# Tuning a nanobody against a Bacteroidota four-helix bundle

A methionine stands out on this four-helix bundle protein from Bacteroidota, in a site that mixes greasy side chains with lysines and arginines. The binder is a nanobody, numbered sequentially rather than by an antibody scheme. All structures and binding effects here are computed, not measured.

Target: MVLIEKAIMQDFRKLMVWQKAHQLVLEVYRVSNRFPKEEVYGLTNQLRRASVSIPANIAEGCGKYSDKDIANYFQISLGSLHETEYYFLLCKELGYLTPEEHASLQAVLQAIKAMLIRLIQKVRQAS

Starting binder: QVQLVESGGGLVQAGGSLRLSCAASGATISKDLMTWFRQAPGKEREFVAAVLDDPGDTTYLPSVKGRFTISRDNAKNTVYLQMSSLKPEDTAVYYCGGSGDPFLVDERVVKYWGQGTQVTVSS

Predicted starting complex, target first:
């Protein structure tokens, strides 16, 4: 059971949290296409980088051998998630996101956060 | 001891809609990751949709996203799959399953399955 779950988890596409994080990234790219051109190498770039790092570090963790390394990469993903959360707030405060857009993105991000924390706990307990 | 019974399948014209139900008995499913899978003749069983207990915690097969909606009613211990804009390629037996693993959308971690309900979409 634990061994089969670990084998399945090597395919990051099987993780619900990865699927949701990937969809969040697609949405970040969609909404940030409308950001002011002066932000292309500024906040637009920073937001996109941080959001991409969420599923990217999950995927990298899935390729690790030890539960310790797996959990470490999932923890790095959680850090990028908090960075993305800050950028959502900043983009709303600057008027780049409407309150409705921010609320929608924040709700998805909070769901990913909760699931990622639970997944990290599971991986650490399995070892 | 969880028993799942699917219903709501049938024959429908392309572009039509169906609502599948998956009623659970024997235990509460409210903490389980509930999934729909489907199997077309001669093909492997394919993930369709999953819902976790938290509102908005759903995921979908890309080819059905926007057409299918998974939901749950914990008071009725029931999971639903609302299917719209149906296509002939959606023709399959649809299976409801439950996993104690809230993280993986893979049939190998499903603990209990329903018997399946046939959906046939004619052109």
């Amino acid at each position: 059971m634990v061994l089969i779950e670990k084998a399945i988890m090597q395919d990051f596409r099987k993780l619900m949290v990865w699927q949701k994080a990937h969809q969040l990234v697609l949405e970040v790219y969609r909404v940030s296409n409308r950001f002011p051109k002066e932000e292309v190498y500024g906040l637009t770039n920073q937001l996109r980088r941080a959001s991409v790092s969420i599923p990217a570090n999950i995927a990298e963790g899935c390729g690790k051998y030890s539960d310790k390394d797996i959990a470490n990469y999932f923890q790095i993903s959680l850090g990028s998630l908090h960075e993305t959360e800050y950028y959502f707030l900043l983009c709303k405060e600057l008027g780049y996101l409407t309150p409705e857009e921010h609320a929608s993105l924040q709700a998805v991000l909070q769901a990913i956060k909760a699931m990622l924390i639970r997944l990290i706990q599971k991986v650490r307990q399995a070892s | 001891q969880v028993q799942l019974v699917e219903s709501g399948g049938g024959l429908v014209q392309a572009g039509g809609s169906l609502r599948l139900s998956c009623a659970a008995s024997g235990a509460t499913i409210s903490k389980d990751l509930m999934t729909w899978f489907r199997q077309a003749p001669g093909k492997e069983r394919e993930f369709v949709a999953a819902v976790l207990d938290d509102p908005g915690d759903t995921t979908y097969l890309p080819s059905v996203k926007g057409r299918f909606t998974i939901s749950r009613d914990n008071a009725k211990n029931t999971v639903y799959l609302q299917m719209s804009s149906l296509k002939p390629e959606d023709t399959a037996v649809y299976y409801c399953g439950g996993s104690g693993d809230p993280f993986l959308v893979d049939e190998r971690v499903v603990k209990y399955w329903g018997q399946g309900t046939q959906v046939t979409v004619s052109s």

That methionine is the target's M16. The binder's CDR3 pairs backbone to backbone with it and with target K14, while CDR2 lies alongside. Each mutant is compared with the parent, the best design so far.

## A50T/P102Q/F103Q

Binder A50 grazes target M16, P102 grazes target R118, and F103 packs against target R118, L119 and K122. Predicted binding is preserved, and the parent stays. Q103 keeps the backbone bond to target M16 and shifts to M115, Q102 hydrogen-bonds to target E5, and T50 packs on target M16. These gains may offset the lost aromatic packing.

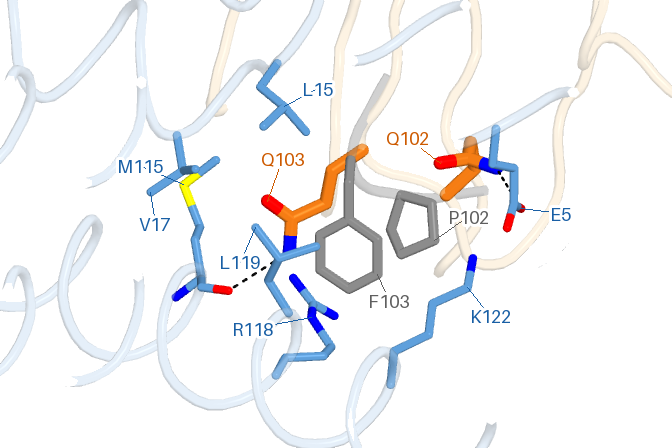
F103Q and P102Q with target E5, M115, R118, L119 and K122 (old side chains gray, new orange, target blue). Each close-up shows one of several predicted models, with close polar atoms joined by dashes; a bond that most other predictions lack is treated as absent in the text.

## P102E/F103W/V105Y

Alongside the same P102 and F103 positions, this changes binder V105, which rests on target K14. The mutant is predicted to bind far more loosely. Yet E102 forms a salt bridge with target R118, W103 reaches target L15, and Y105 hydrogen-bonds to target Q19. The contacts don't explain the drop, though two bulkier rings might strain the loop.

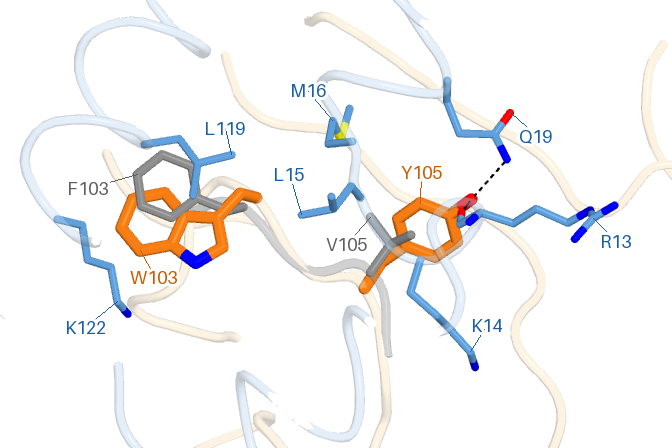
F103W and V105Y with target K14, L15, M16, Q19 and L119.

## T28P/P55T/P102L/K111D

Of these binder residues, only P102 touches the target, lightly, at R118. The mutant is a stronger predicted binder and becomes the parent. T55 and L102 merely brush target R118, and binder D101 loses its salt bridge to target K122. Loop shape or overall charge may matter, but no single change can be credited.

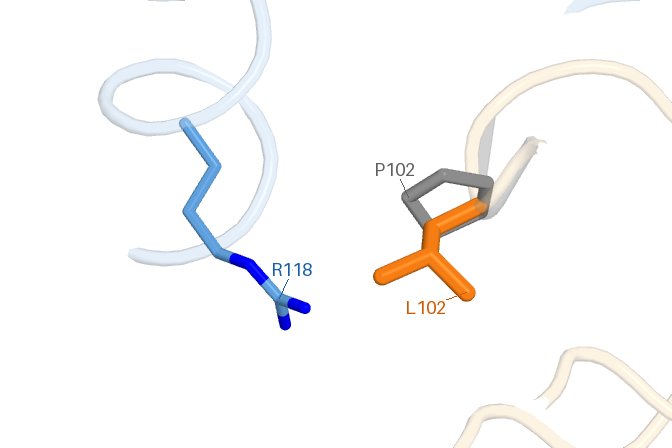
P102L beside target R118.

## T59G/D101S/V105I/V109M

In CDR2, T59 packs on target M16 and hydrogen-bonds to Q19. In CDR3, D101 sits near the like-charged target E5, V105 lies on target K14, and V109 grazes target I8. The combination sharply weakens modelled binding. I105 and M109 find new packing, but G59 gives up threonine's grip and F103 loses target L119 and K122, both plausible costs.

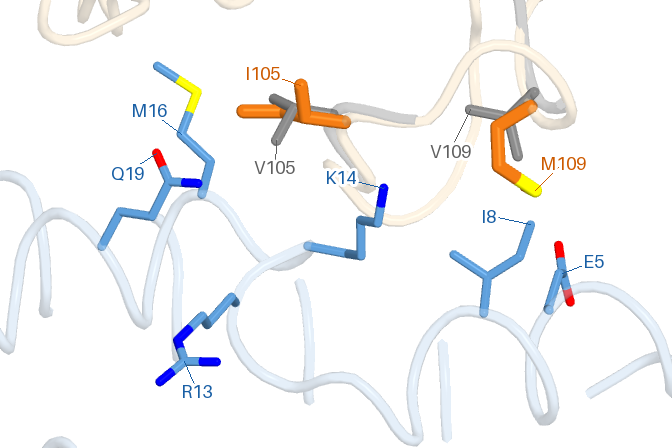
V105I and V109M with target E5, I8, K14 and M16.

## K31D/D101N/L104Y/V105T

Binder L104 nestles among target E5, I8, M9, K14 and L15, near D101 and V105, while K31 has no lasting contact. These changes are predicted to hinder binding greatly. T105 adds hydrogen bonds to target K14 and Q19, but Y104 loses target K14. Tyrosine may suit this largely greasy patch poorly, though it isn't tested alone.

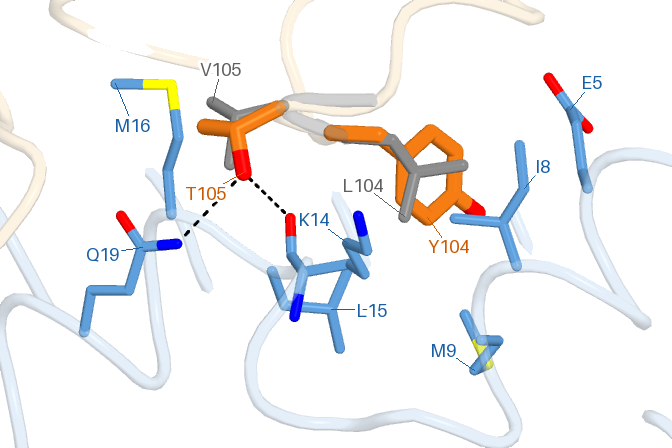
L104Y and V105T with target I8, M9, K14, L15 and Q19.

## L52W/T59W

Both CDR2 residues lie on target M16, and L52 also touches target M115. Computed binding is badly impaired. W52 leaves target M16 for A114, M115 and R118, while W59 spreads over M16, Q19, K20 and M115. Binder K65 loses its hydrogen bond to target Q23, suggesting that the rings displace the binder.

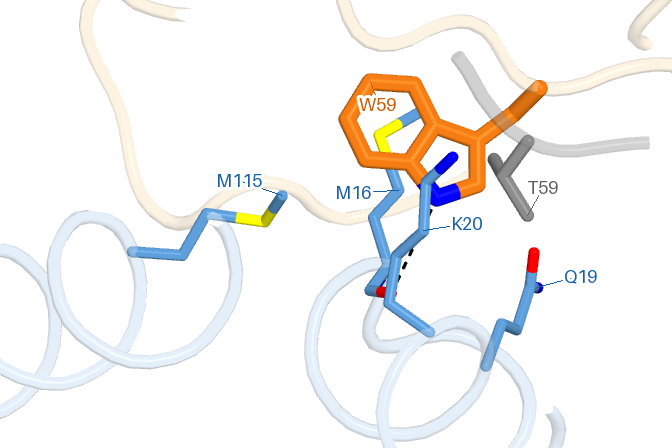
T59W with target M16, Q19, K20 and M115.

## D57L/L104F/R108S

Binder D57 rests on target M115, while L104 and R108 share target I8. The mutant is expected to bind much less tightly. L57 adds target A111 and F104 trades target K14 for M1, but S108 scarcely reaches I8. Losing arginine's long side chain is one possible cause.

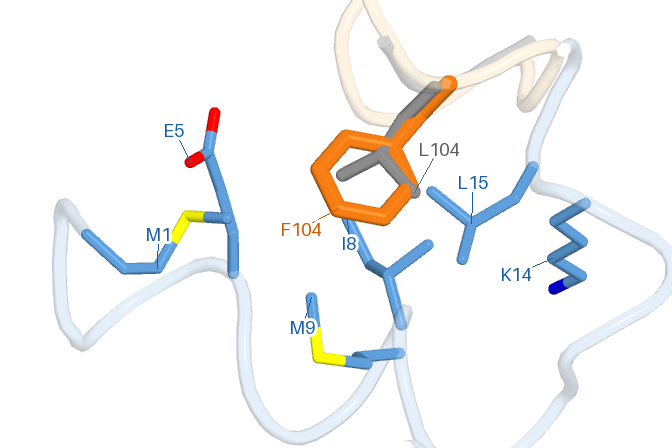
L104F with target M1, E5, I8, M9 and L15.

## A50I/F103S/V109T

Binder A50 and V109 touch target M16 and I8 only lightly, whereas F103 covers target R118, L119 and K122. This is a far weaker predicted binder, with no reliable docking arrangement. Serine is probably too small to replace the ring, though the other changes may contribute.

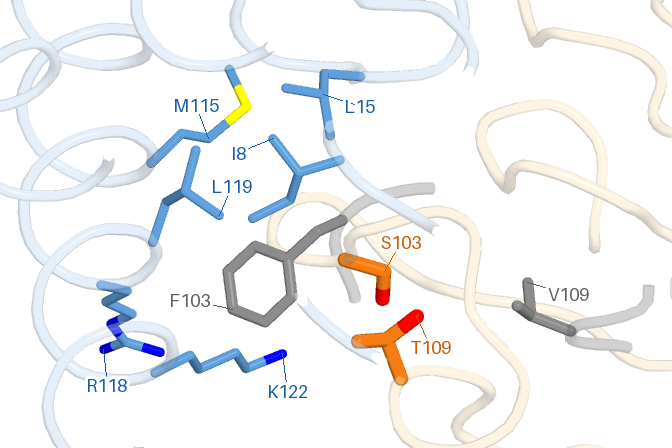
F103S and V109T with target I8, R118, L119 and K122.

## D57E/L104F

Again the changes fall on D57, against target M115, and L104, in the patch around target I8. They have essentially no effect on modelled binding, so the parent stays. E57 reaches target K20 for a salt bridge, and F104 packs as it did before. Phenylalanine seems tolerable, so D57L or R108S more likely explains the earlier loss.

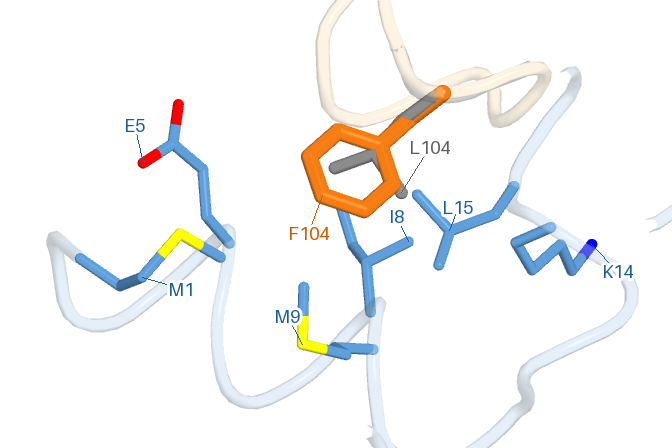
L104F with target M1, E5, I8, M9 and L15.

## L33V/F103M

CDR1's L33 skims target M16, and F103 leans on target R118, L119 and K122. The pair is expected to hinder binding severely. V33 still skims M16, while M103 trades target K122 for M115. New salt bridges form elsewhere, but a flexible methionine may fill this site less well than a flat ring.

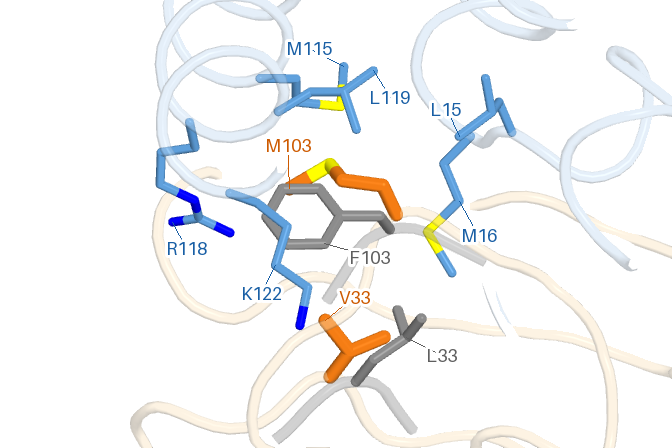
F103M and L33V with target M16, M115, R118, L119 and K122.

## L102F/V105A/D106S

Binder L102 brushes target R118. V105 and D106 both pack on target K14, and D106 also forms a salt bridge with it. Predicted binding is heavily impaired, and the binder's placement becomes uncertain. Shortening both residues around that lysine and removing its countercharge is a plausible reason.

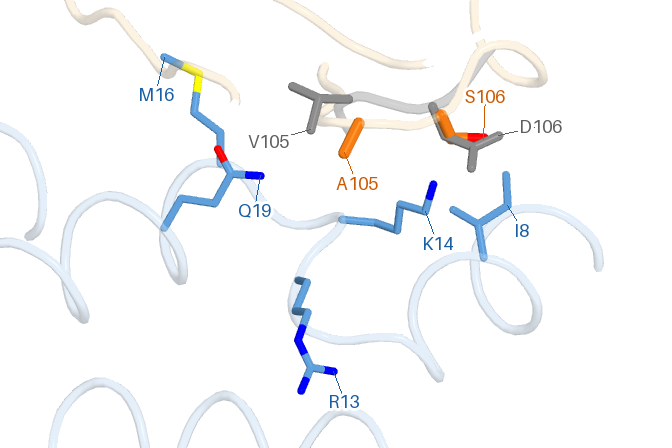
D106S and V105A laid onto the parent's pose, with target I8, K14 and M16.

## D57Y/L102Y/L104F/V105D

In the parent these positions meet the target at M115, R118, the I8 patch and K14, respectively. The mutant is predicted to bind far more loosely. No trustworthy pose emerges, so any cause is a guess, such as excess aromatic bulk or a charge in the backbone-paired segment.

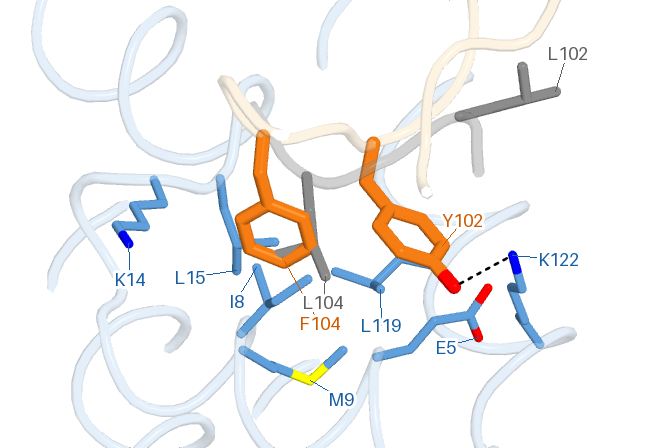
L104F and L102Y with target I8, M9, L15, L119 and K122.

## L52R/L102Y/V105I

Binder L52 lies across target M16 and M115, L102 borders target R118, and V105 sits on target K14. The result is a much weaker binder in the model. I105 adds target M16, and Y102 has no stable contact. R52 keeps both methionines but brings positive charge near target R118, which may repel it.

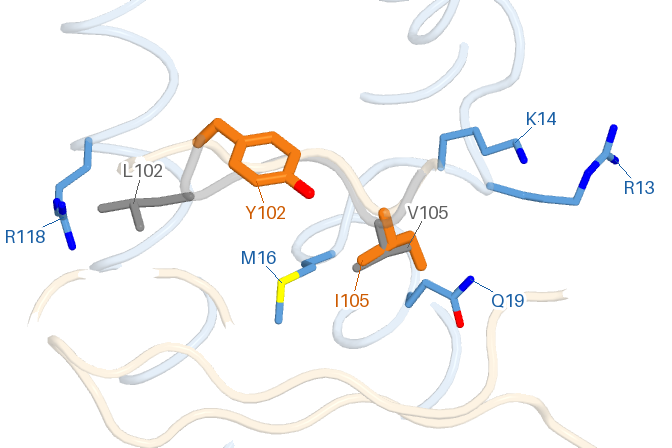
V105I and L102Y with target K14, M16 and R118.

## D53G/T58S

In CDR2, D53 forms a salt bridge with target R118, and T58's backbone hydrogen-bonds to target K20. The pair improves predicted binding and is carried forward. S58 keeps the backbone bond, G53 makes no steady contact, and neighbouring D54 takes over the salt bridge. Glycine may let the loop settle more comfortably, but neither change is isolated.

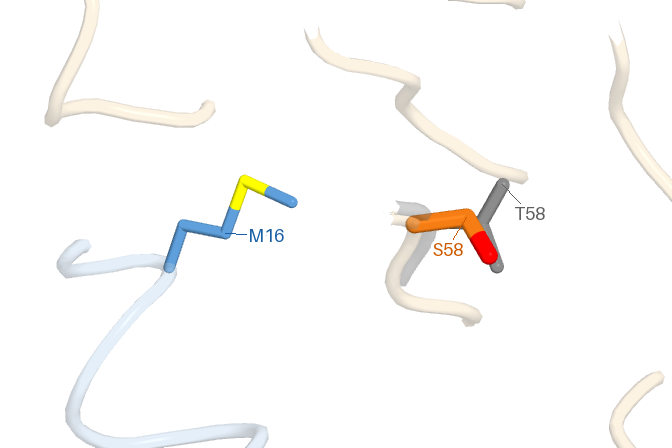
T58S near target M16.

## L33Q/F103W/L104Q

Binder L33 grazes target M16, while F103 and L104 cover the patches around target L119 and I8. These changes are predicted to hinder binding drastically, leaving no dependable pose. A polar glutamine probably suits the I8 patch poorly, and this is the second large loss involving W103.

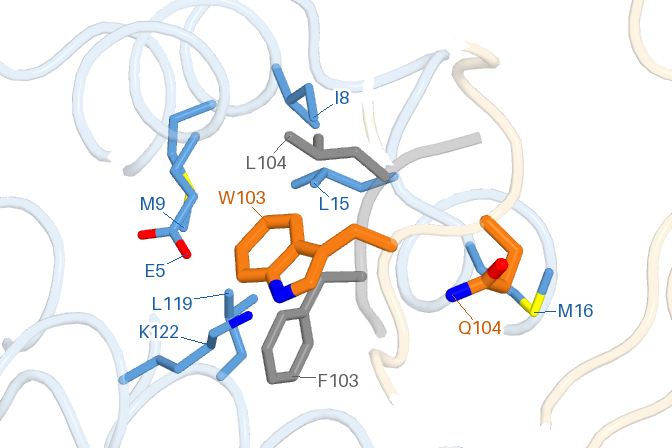
F103W and L104Q with target I8, M9, L15, L119 and K122.

## F103Y/L104I

These are conservative changes to F103, on target R118, L119 and K122, and L104, in the I8 patch. Modelled binding is impaired. Y103 keeps phenylalanine's contacts, but I104 retains only target E5 and I8. Isoleucine branches closer to the backbone, which probably costs it the reach to M9, K14 and L15.

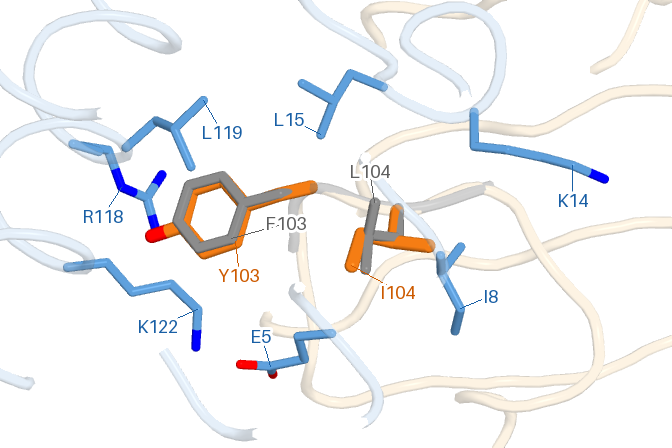
F103Y and L104I with target E5, I8, L15, R118 and L119.

## D32L/G100K/V105T

Binder D32 and G100 have no lasting target contact, while V105 packs and backbone-pairs with target K14. The mutant is predicted to bind more tightly and becomes the parent. L32 and K100 stay off the interface. T105 keeps valine's shape and the pairing, adding hydrogen bonds to target Q19 and the K14 backbone. That is an appealing explanation, but V105T also appeared in a large loss, so context matters.

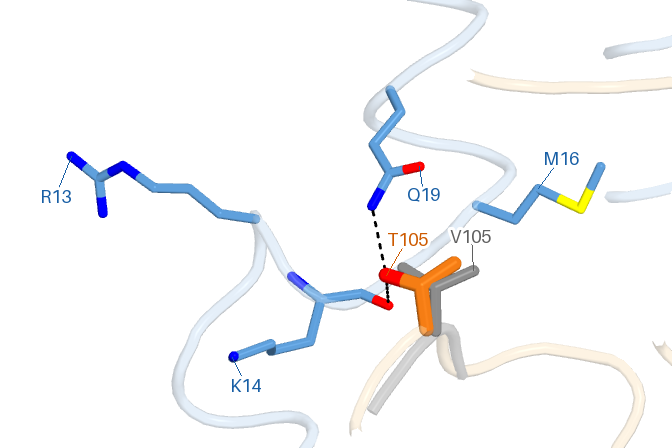
V105T with target R13, K14, M16 and Q19.

## The overall best design

The best design combines T28P/P55T/P102L/K111D, D53G/T58S and D32L/G100K/V105T. It has a confidently modelled interface and is predicted to bind far better than the start.

Final binder: QVQLVESGGGLVQAGGSLRLSCAASGAPISKLLMTWFRQAPGKEREFVAAVLGDTGDSTYLPSVKGRFTISRDNAKNTVYLQMSSLKPEDTAVYYCGGSKDLFLTDERVVDYWGQGTQVTVSS

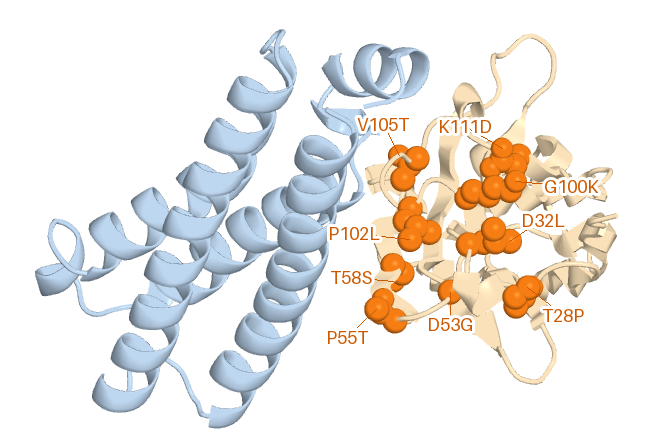
The final complex, with the target pale blue, the binder pale orange and changed side chains as orange spheres.

## What this target wants

The predictions favor a CDR3 whose residues 103 and 105 pair with the backbone of target M16 and K14. They favor phenylalanine at 103 against target R118, L119 and K122, and leucine at 104 in the I8/M9/L15 patch, although Q103 and F104 each held level in one combination. Position 105 suits a small branched residue, with threonine able to reach target Q19. The best design also keeps D106 against target K14 and R108 on target I8.

Around target M16, the predictions favor modest side chains: binder L33, L52 and T59. An acidic CDR2 residue, finally D54, pairs with target R118.

They disfavor tryptophan at 52, 59 or 103, positive charge at 52, and stripping the side chains at 59, 103 or 106. Each warning comes from combined changes, so treat it as a lead. Extra contacts alone often fail to help, and every predicted gain includes changes that touch the target little or not at all.